Nanobody mutations at the interface with a bacterial RQC P-site tRNA stabilizing factor

The target is the bacterial RQC P-site tRNA stabilizing factor, or one domain of it: MRLDKFLKVSRLIKRRTVANEACDAGRVLVNGKPAKASVKVKIGDVIEIQFGTKTVKVEVLDLQDTTKKEEAKDLFRYL

The starting nanobody is: QVQLVESGGGLVQAGGSLRLSCAASGFTVSSAAMRWYRQAPGKEREWVAAINKIGGDTYYADSVKGRFTISRDNAKNTVYLQMNSLKPEDTAVYYCNVRYREGGLPSEDYWGQGTQVTVSA

Structure prediction before any mutation:
Amino acid sequence: MRLDKFLKVSRLIKRRTVANEACDAGRVLVNGKPAKASVKVKIGDVIEIQFGTKTVKVEVLDLQDTTKKEEAKDLFRYL
Amino acid sequence: QVQLVESGGGLVQAGGSLRLSCAASGFTVSSAAMRWYRQAPGKEREWVAAINKIGGDTYYADSVKGRFTISRDNAKNTVYLQMNSLKPEDTAVYYCNVRYREGGLPSEDYWGQGTQVTVSA
Repeated sequence: MRLDKFLKVSRLIKRRTVANEACDAGRVLVNGKPAKASVKVKIGDVIEIQFGTKTVKVEVLDLQDTTKKEEAKDLFRYL
Repeated sequence: QVQLVESGGGLVQAGGSLRLSCAASGFTVSSAAMRWYRQAPGKEREWVAAINKIGGDTYYADSVKGRFTISRDNAKNTVYLQMNSLKPEDTAVYYCNVRYREGGLPSEDYWGQGTQVTVSA
């Protein structure tokens, strides 16, 4: 699953275009390295997202495509 | 009630093999992603391997790729970790994990009690 799609499906970044822009700006790190939106996410990856002054860090738990809000929370855990 | 019980740990010489089992109850192992973690003394728990639900794609930490294999037996409702070419650095307590949602409830993380693996030089 592409990084931008994972960010959208997990609802960490609601819109895919916003996820793409965050990746291009270097605000999204995968395993400690800035990542392009096209990077393939794996279970066990650690994603760090800079939301202005706040930073969110998560571990990827699942890669399922879902539209349900409650199921989106099952795709990751906060670190 | 969701429960996970690990077994198959023990003492083994470097280069040896062990197969860990995670017997699950209260849910079907094919319905959720299942994961192995390990924790060495004085270290944080680290992710080792995962098997996805339906389709059964497998994922591994870089430190174990090519040596460890995660698998699932749906008839026995059990997840396995086959560990080959063991190294002293693999010495840890190994835990099985599932994040599972019972109907109408928030999802929760469930952990087993762990099984000790000790690899001697």

The site on the target comprises K42, I43 and G44, a strand and loop from E59 to Q64, a largely acidic helical stretch with E70, E71, K73 and D74, and the strand residues F76 and R77. The binder's framework, CDR1 and CDR2 cover the first two regions, while CDR3 lies mainly along the helix and the strand beyond it. Numbering is sequential along each chain and follows no antibody scheme. All structures and outcomes here come from prediction, and none is measured.

The first mutant is M34T, at a binder CDR1 position with no steady contact to the target. It ranks higher than the starting design and becomes the current lead. T34 also stays clear of the target, but its neighbor R35 now rests against target I43, so the effect may be an indirect adjustment of the loop.

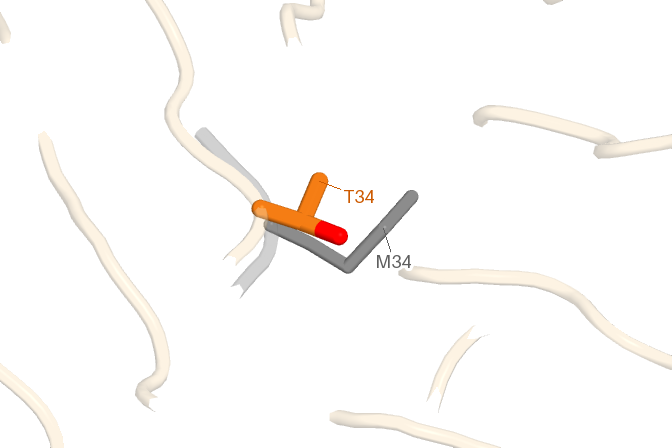
M34T, with no target residue near enough to draw; close-ups show the old side chain in gray, the new one in orange and target residues in blue. Throughout, dashed lines are the polar contacts of just the one model drawn; the text counts only contacts that most of the models share.

N97Q lengthens a CDR3 side chain that hydrogen bonds to target R77. The mutant scores far below the current lead and is dropped. The model cannot place it on the target with confidence. Glutamine keeps the amide but adds a methylene, which suggests that the bond to R77 depends on exact reach.

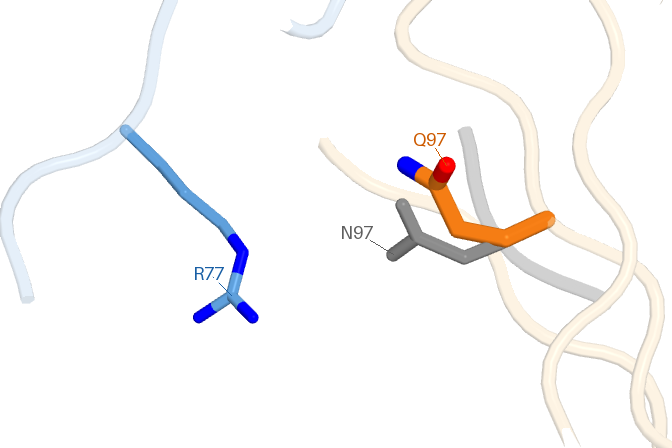
N97Q with target R77.

Y59M+R101K changes both ends of the interface. Binder Y59 lies against target K42, I43 and L63, while binder R101 touches E70, hydrogen bonds to its backbone and forms a salt bridge with D74. The pair comes out far behind in the prediction and is discarded. No reliable binding mode emerges. Methionine lacks the ring's broad face and lysine offers fewer hydrogen bond donors than arginine, so either could contribute.

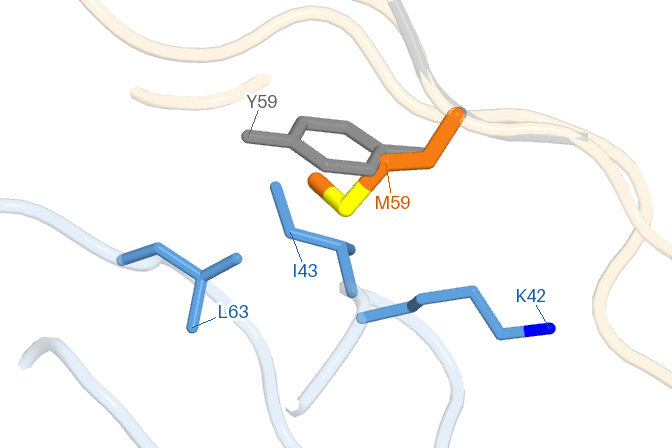
Y59M laid onto the earlier design's pose, with target K42, I43 and L63.

Y59V+R101N puts shorter residues at the same positions, replacing the ring on the I43 patch and the arginine that reaches D74. It ranks far lower, and the current lead stands. Its placement is again uncertain. Both side chains may fall short of their former partners, but their effects cannot be separated.

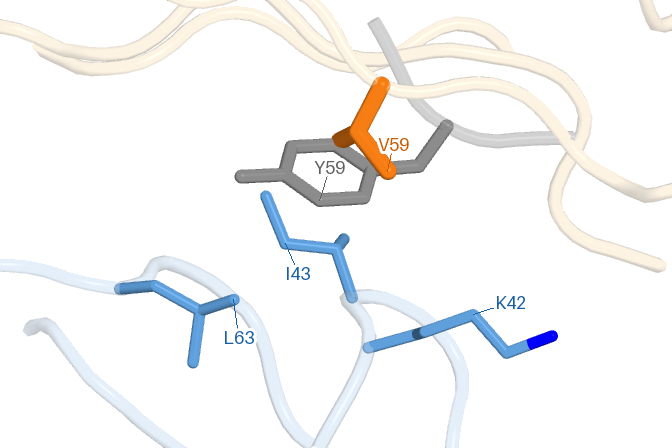
Y59V with target K42, I43 and L63.

A33H+I54L enlarges a CDR1 alanine that sits against target D62 and swaps a CDR2 isoleucine that has no steady contact. The mutant scores below the current lead and is not kept. With no dependable structure to inspect, crowding of the histidine against D62 is a plausible cause, though I54L may share in the loss.

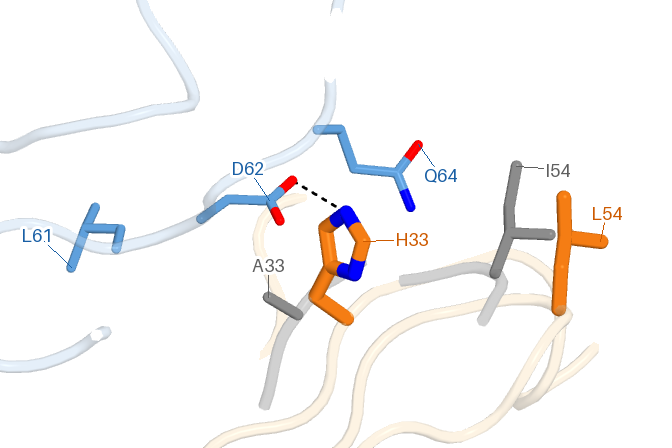
A33H+I54L with target L61, D62 and Q64.

R101K+S107A alters two CDR3 residues that converge on target D74, the arginine through its salt bridge and the serine through a hydrogen bond. The combination is predicted to destabilize the complex greatly and is set aside. The binder finds no well-defined position. Alanine has no hydroxyl to offer, so weakening both links to D74 together may be too much.

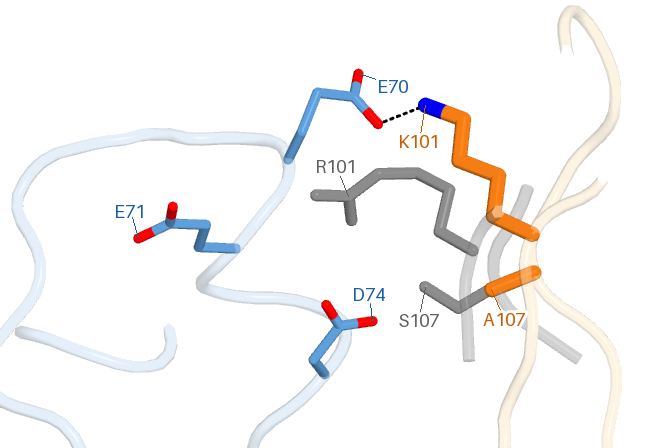
R101K+S107A with target E70, E71 and D74.

In R99Y+G104S, the glycine has no steady contact, but binder R99 lies along target L61 and D74 and hydrogen bonds to the backbone of K73 and F76, despite the like charge of R77 nearby. This mutant ranks far lower and is dropped. Its docking is unresolved. Tyrosine probably cannot reproduce arginine's backbone bonds, although losing the glycine could also restrict CDR3.

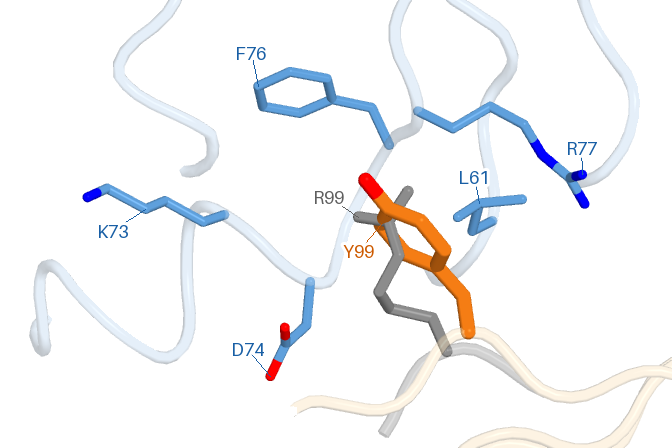
R99Y with target L61, K73, D74, F76 and R77.

N52S+K53R changes adjacent CDR2 residues. Binder N52 only grazes target I43 and D62, and binder K53 leans on Q64. The pair comes out ahead in the prediction and becomes the current lead. S52 keeps the same faint contacts, while R53 hydrogen bonds to Q64. That bond is the visible difference, but this comparison cannot say which mutation helps.

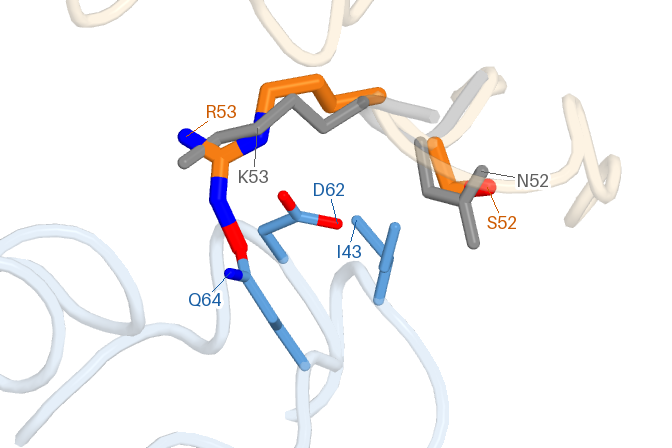
N52S+K53R with target I43, D62 and Q64.

A50D+S107Y replaces a CDR2 alanine touching target I43 and the serine bonded to target D74. It scores far below the current lead and goes no further. The prediction settles on no clear arrangement. A carboxylate is a poor neighbor for isoleucine, and a tyrosine may be too large to fit beside the helix, so both are suspect.

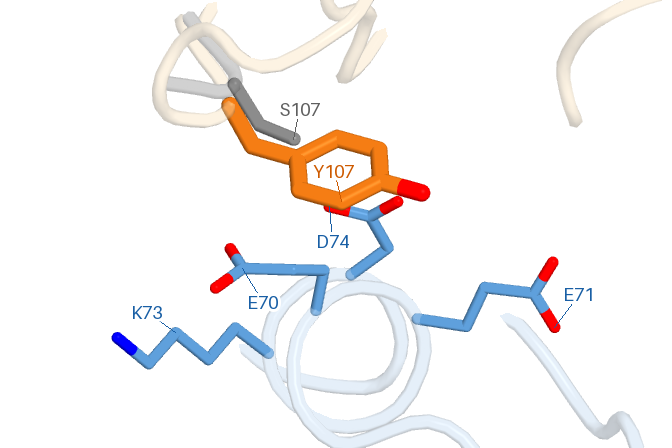
S107Y laid onto the earlier design's pose, with target E70, E71, K73 and D74.

N97L gives the binder's hydrogen bond partner for target R77 a nonpolar side chain of similar size. The mutant falls far behind in the prediction and is discarded. Its position on the target is unreliable. Together with N97Q, this suggests that the spot needs both a polar group and the short reach of asparagine.

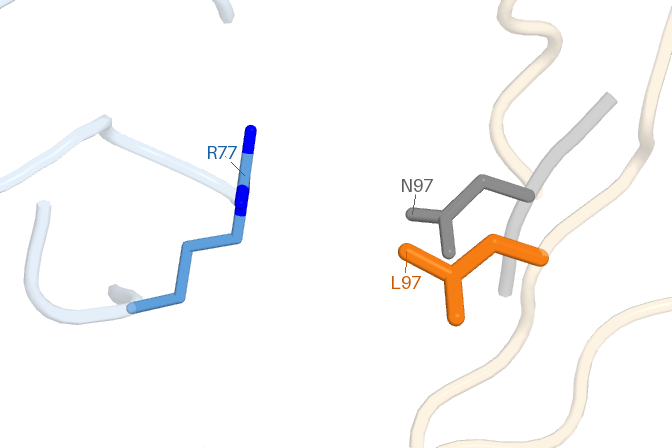
N97L with target R77.

R101K now appears alone, replacing the arginine that engages target E70 and D74. It ranks lower, so R101 stays in the current lead. K101 merely brushes E70, without the backbone hydrogen bond or the salt bridge, so positive charge alone seems insufficient here. The loss is smaller than in the pairs containing R101K, hinting that Y59M and S107A carry costs of their own, though the background differs.

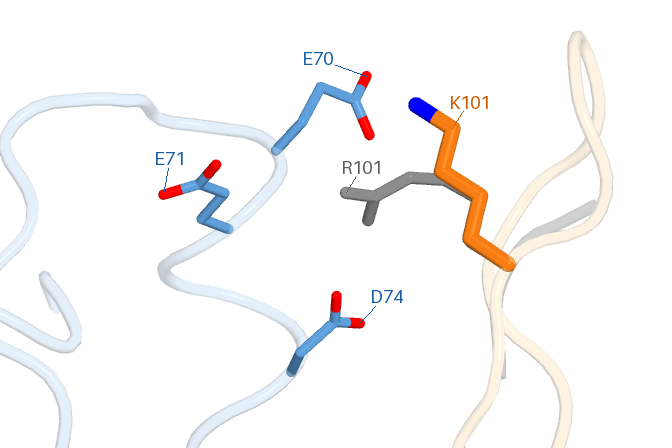
R101K with target E70, E71 and D74.

R35M+Y59N changes the binder on either side of target I43. R35 contacts I43 and L61 and hydrogen bonds to the L61 backbone, with the like charge of R77 close by, while Y59 covers K42, I43 and L63. The mutant is predicted to destabilize the complex and is not kept. M35 retains the nonpolar contacts and avoids the repulsion, but loses the backbone bond. N59 still touches K42 and hydrogen bonds to D45 and the I43 backbone, yet leaves L63. Binder R53 gains a salt bridge with D62, while binder A33 and W47 come away from D62 and I43. The new polar contacts apparently do not repay the lost packing and backbone bond.

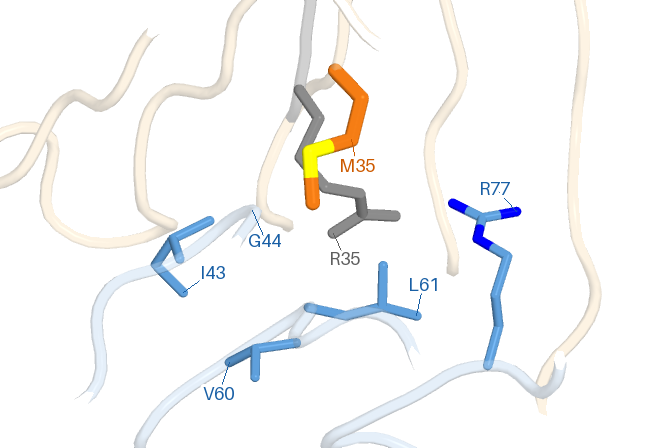
R35M with target I43, G44, V60, L61 and R77.

R53K restores the original lysine in place of the arginine bonded to target Q64. It scores above the current lead and replaces it. K53 now makes a backbone hydrogen bond with target D62, perhaps a better anchor for CDR2. This design differs from the M34T mutant only by N52S, so the earlier gain is best credited to the serine, although its faint contacts do not explain why.

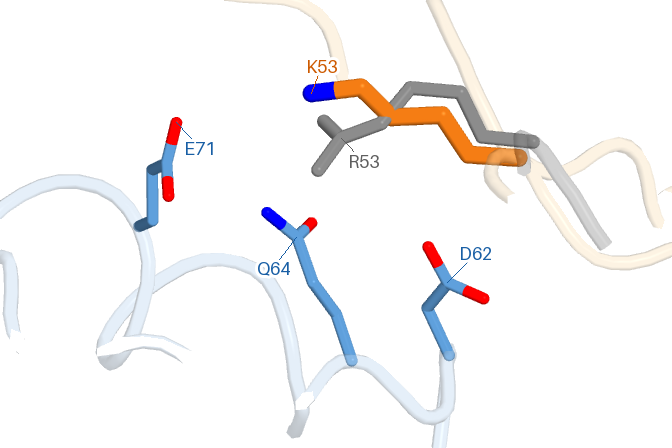
R53K with target D62, Q64 and E71.

A33G removes the binder methyl group that rests on target D62. The mutant ranks far lower, and the alanine stays. G33 has no steady contact, and the K53 bond to D62, the Y59 contact with K42 and the R99 bond to the F76 backbone all disappear, though R99 gains a salt bridge with D74. Alanine seems to fill a small space and steady the surrounding loops, which also fits the result with the bulky histidine.

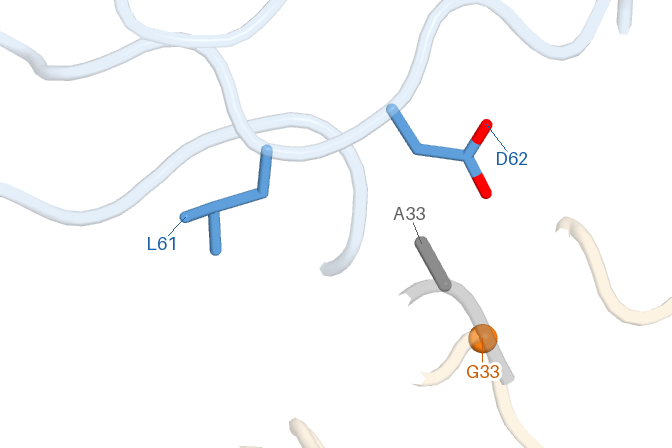
A33G with target L61 and D62.

E102P+L105G changes two CDR3 residues that have no steady contact with the target. The pair is predicted to stabilize the complex and is carried forward. Neither new residue engages the target, so contacts do not explain the gain. Proline and glycine may favor a suitable turn, or removing a negative charge may help near the acidic helix.

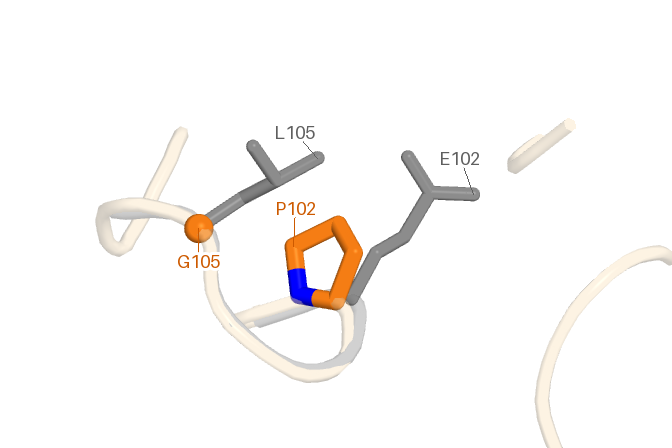
E102P+L105G, with no target residue near enough to draw.

D57E+R101H lengthens a CDR2 aspartate with no steady contact and replaces R101, which in the current lead only rests against target E70. The mutant comes out ahead in the prediction and is kept. E57 remains out of contact, while H101 nestles against E70, E71 and D74 and hydrogen bonds to D74. Binder K53 gains a salt bridge with E71, S107 and D109 settle against target K73 and R77, and R99 no longer sits close to the like charge of R77. The compact ring plausibly fits this helix better than arginine or lysine, but a contribution from D57E cannot be excluded.

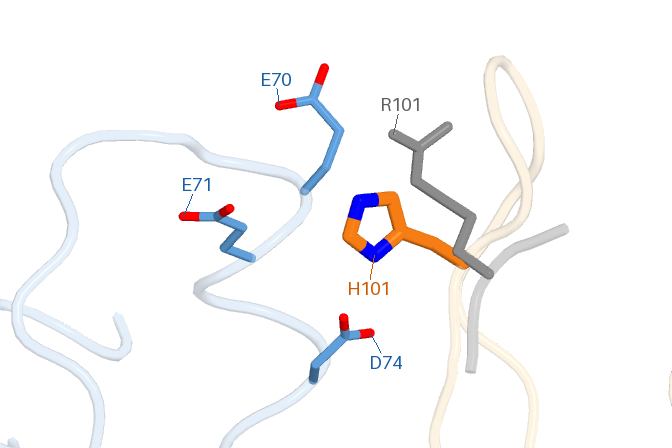
R101H with target E70, E71 and D74.

The best design overall carries M34T+N52S+D57E+R101H+E102P+L105G. It ranks far higher than the start, and its interface is predicted with confidence. Its sequence is: QVQLVESGGGLVQAGGSLRLSCAASGFTVSSAATRWYRQAPGKEREWVAAISKIGGETYYADSVKGRFTISRDNAKNTVYLQMNSLKPEDTAVYYCNVRYHPGGGPSEDYWGQGTQVTVSA

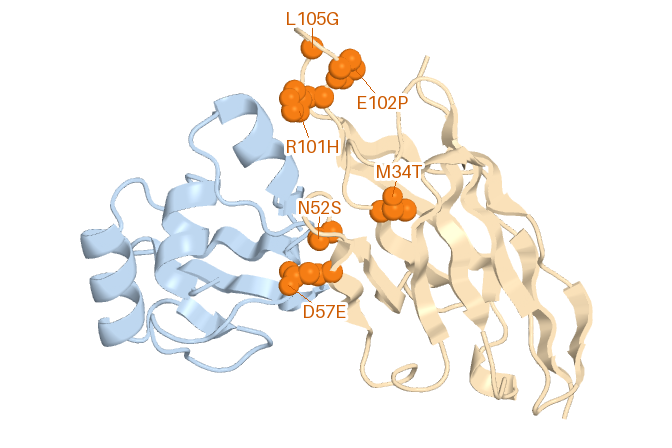
The final complex, with the target in pale blue, the binder in pale orange and side chains that differ from the start as orange spheres.

Against this target, the predictions favor nonpolar cover for I43 and its neighbors, supplied by binder W47, A50 and the ring of Y59. They favor an alanine at binder position 33 against target D62, with serine at 52 and lysine at 53. Binder R35 and R99 lie along target L61 and bond to exposed backbone, which appears worth having even near the positive R77. That target arginine is met by the short amide of N97, the carboxylate of D109 and the hydroxyl of Y37, which also bonds to target E59. On the acidic helix, the favored arrangement has H101 and the small S107 both hydrogen bonding to D74.

The predictions most clearly disfavor glutamine or leucine at binder position 97, glycine at 33 and lysine at 101. On the weaker evidence of paired mutations, they also argue against bulk at 33 or 107, charge at 50, and giving up R35, Y59, R99 or the hydroxyl of S107. Several gains come from residues with little or no target contact, so the predictions favor keeping these anchors and varying the loop positions around them.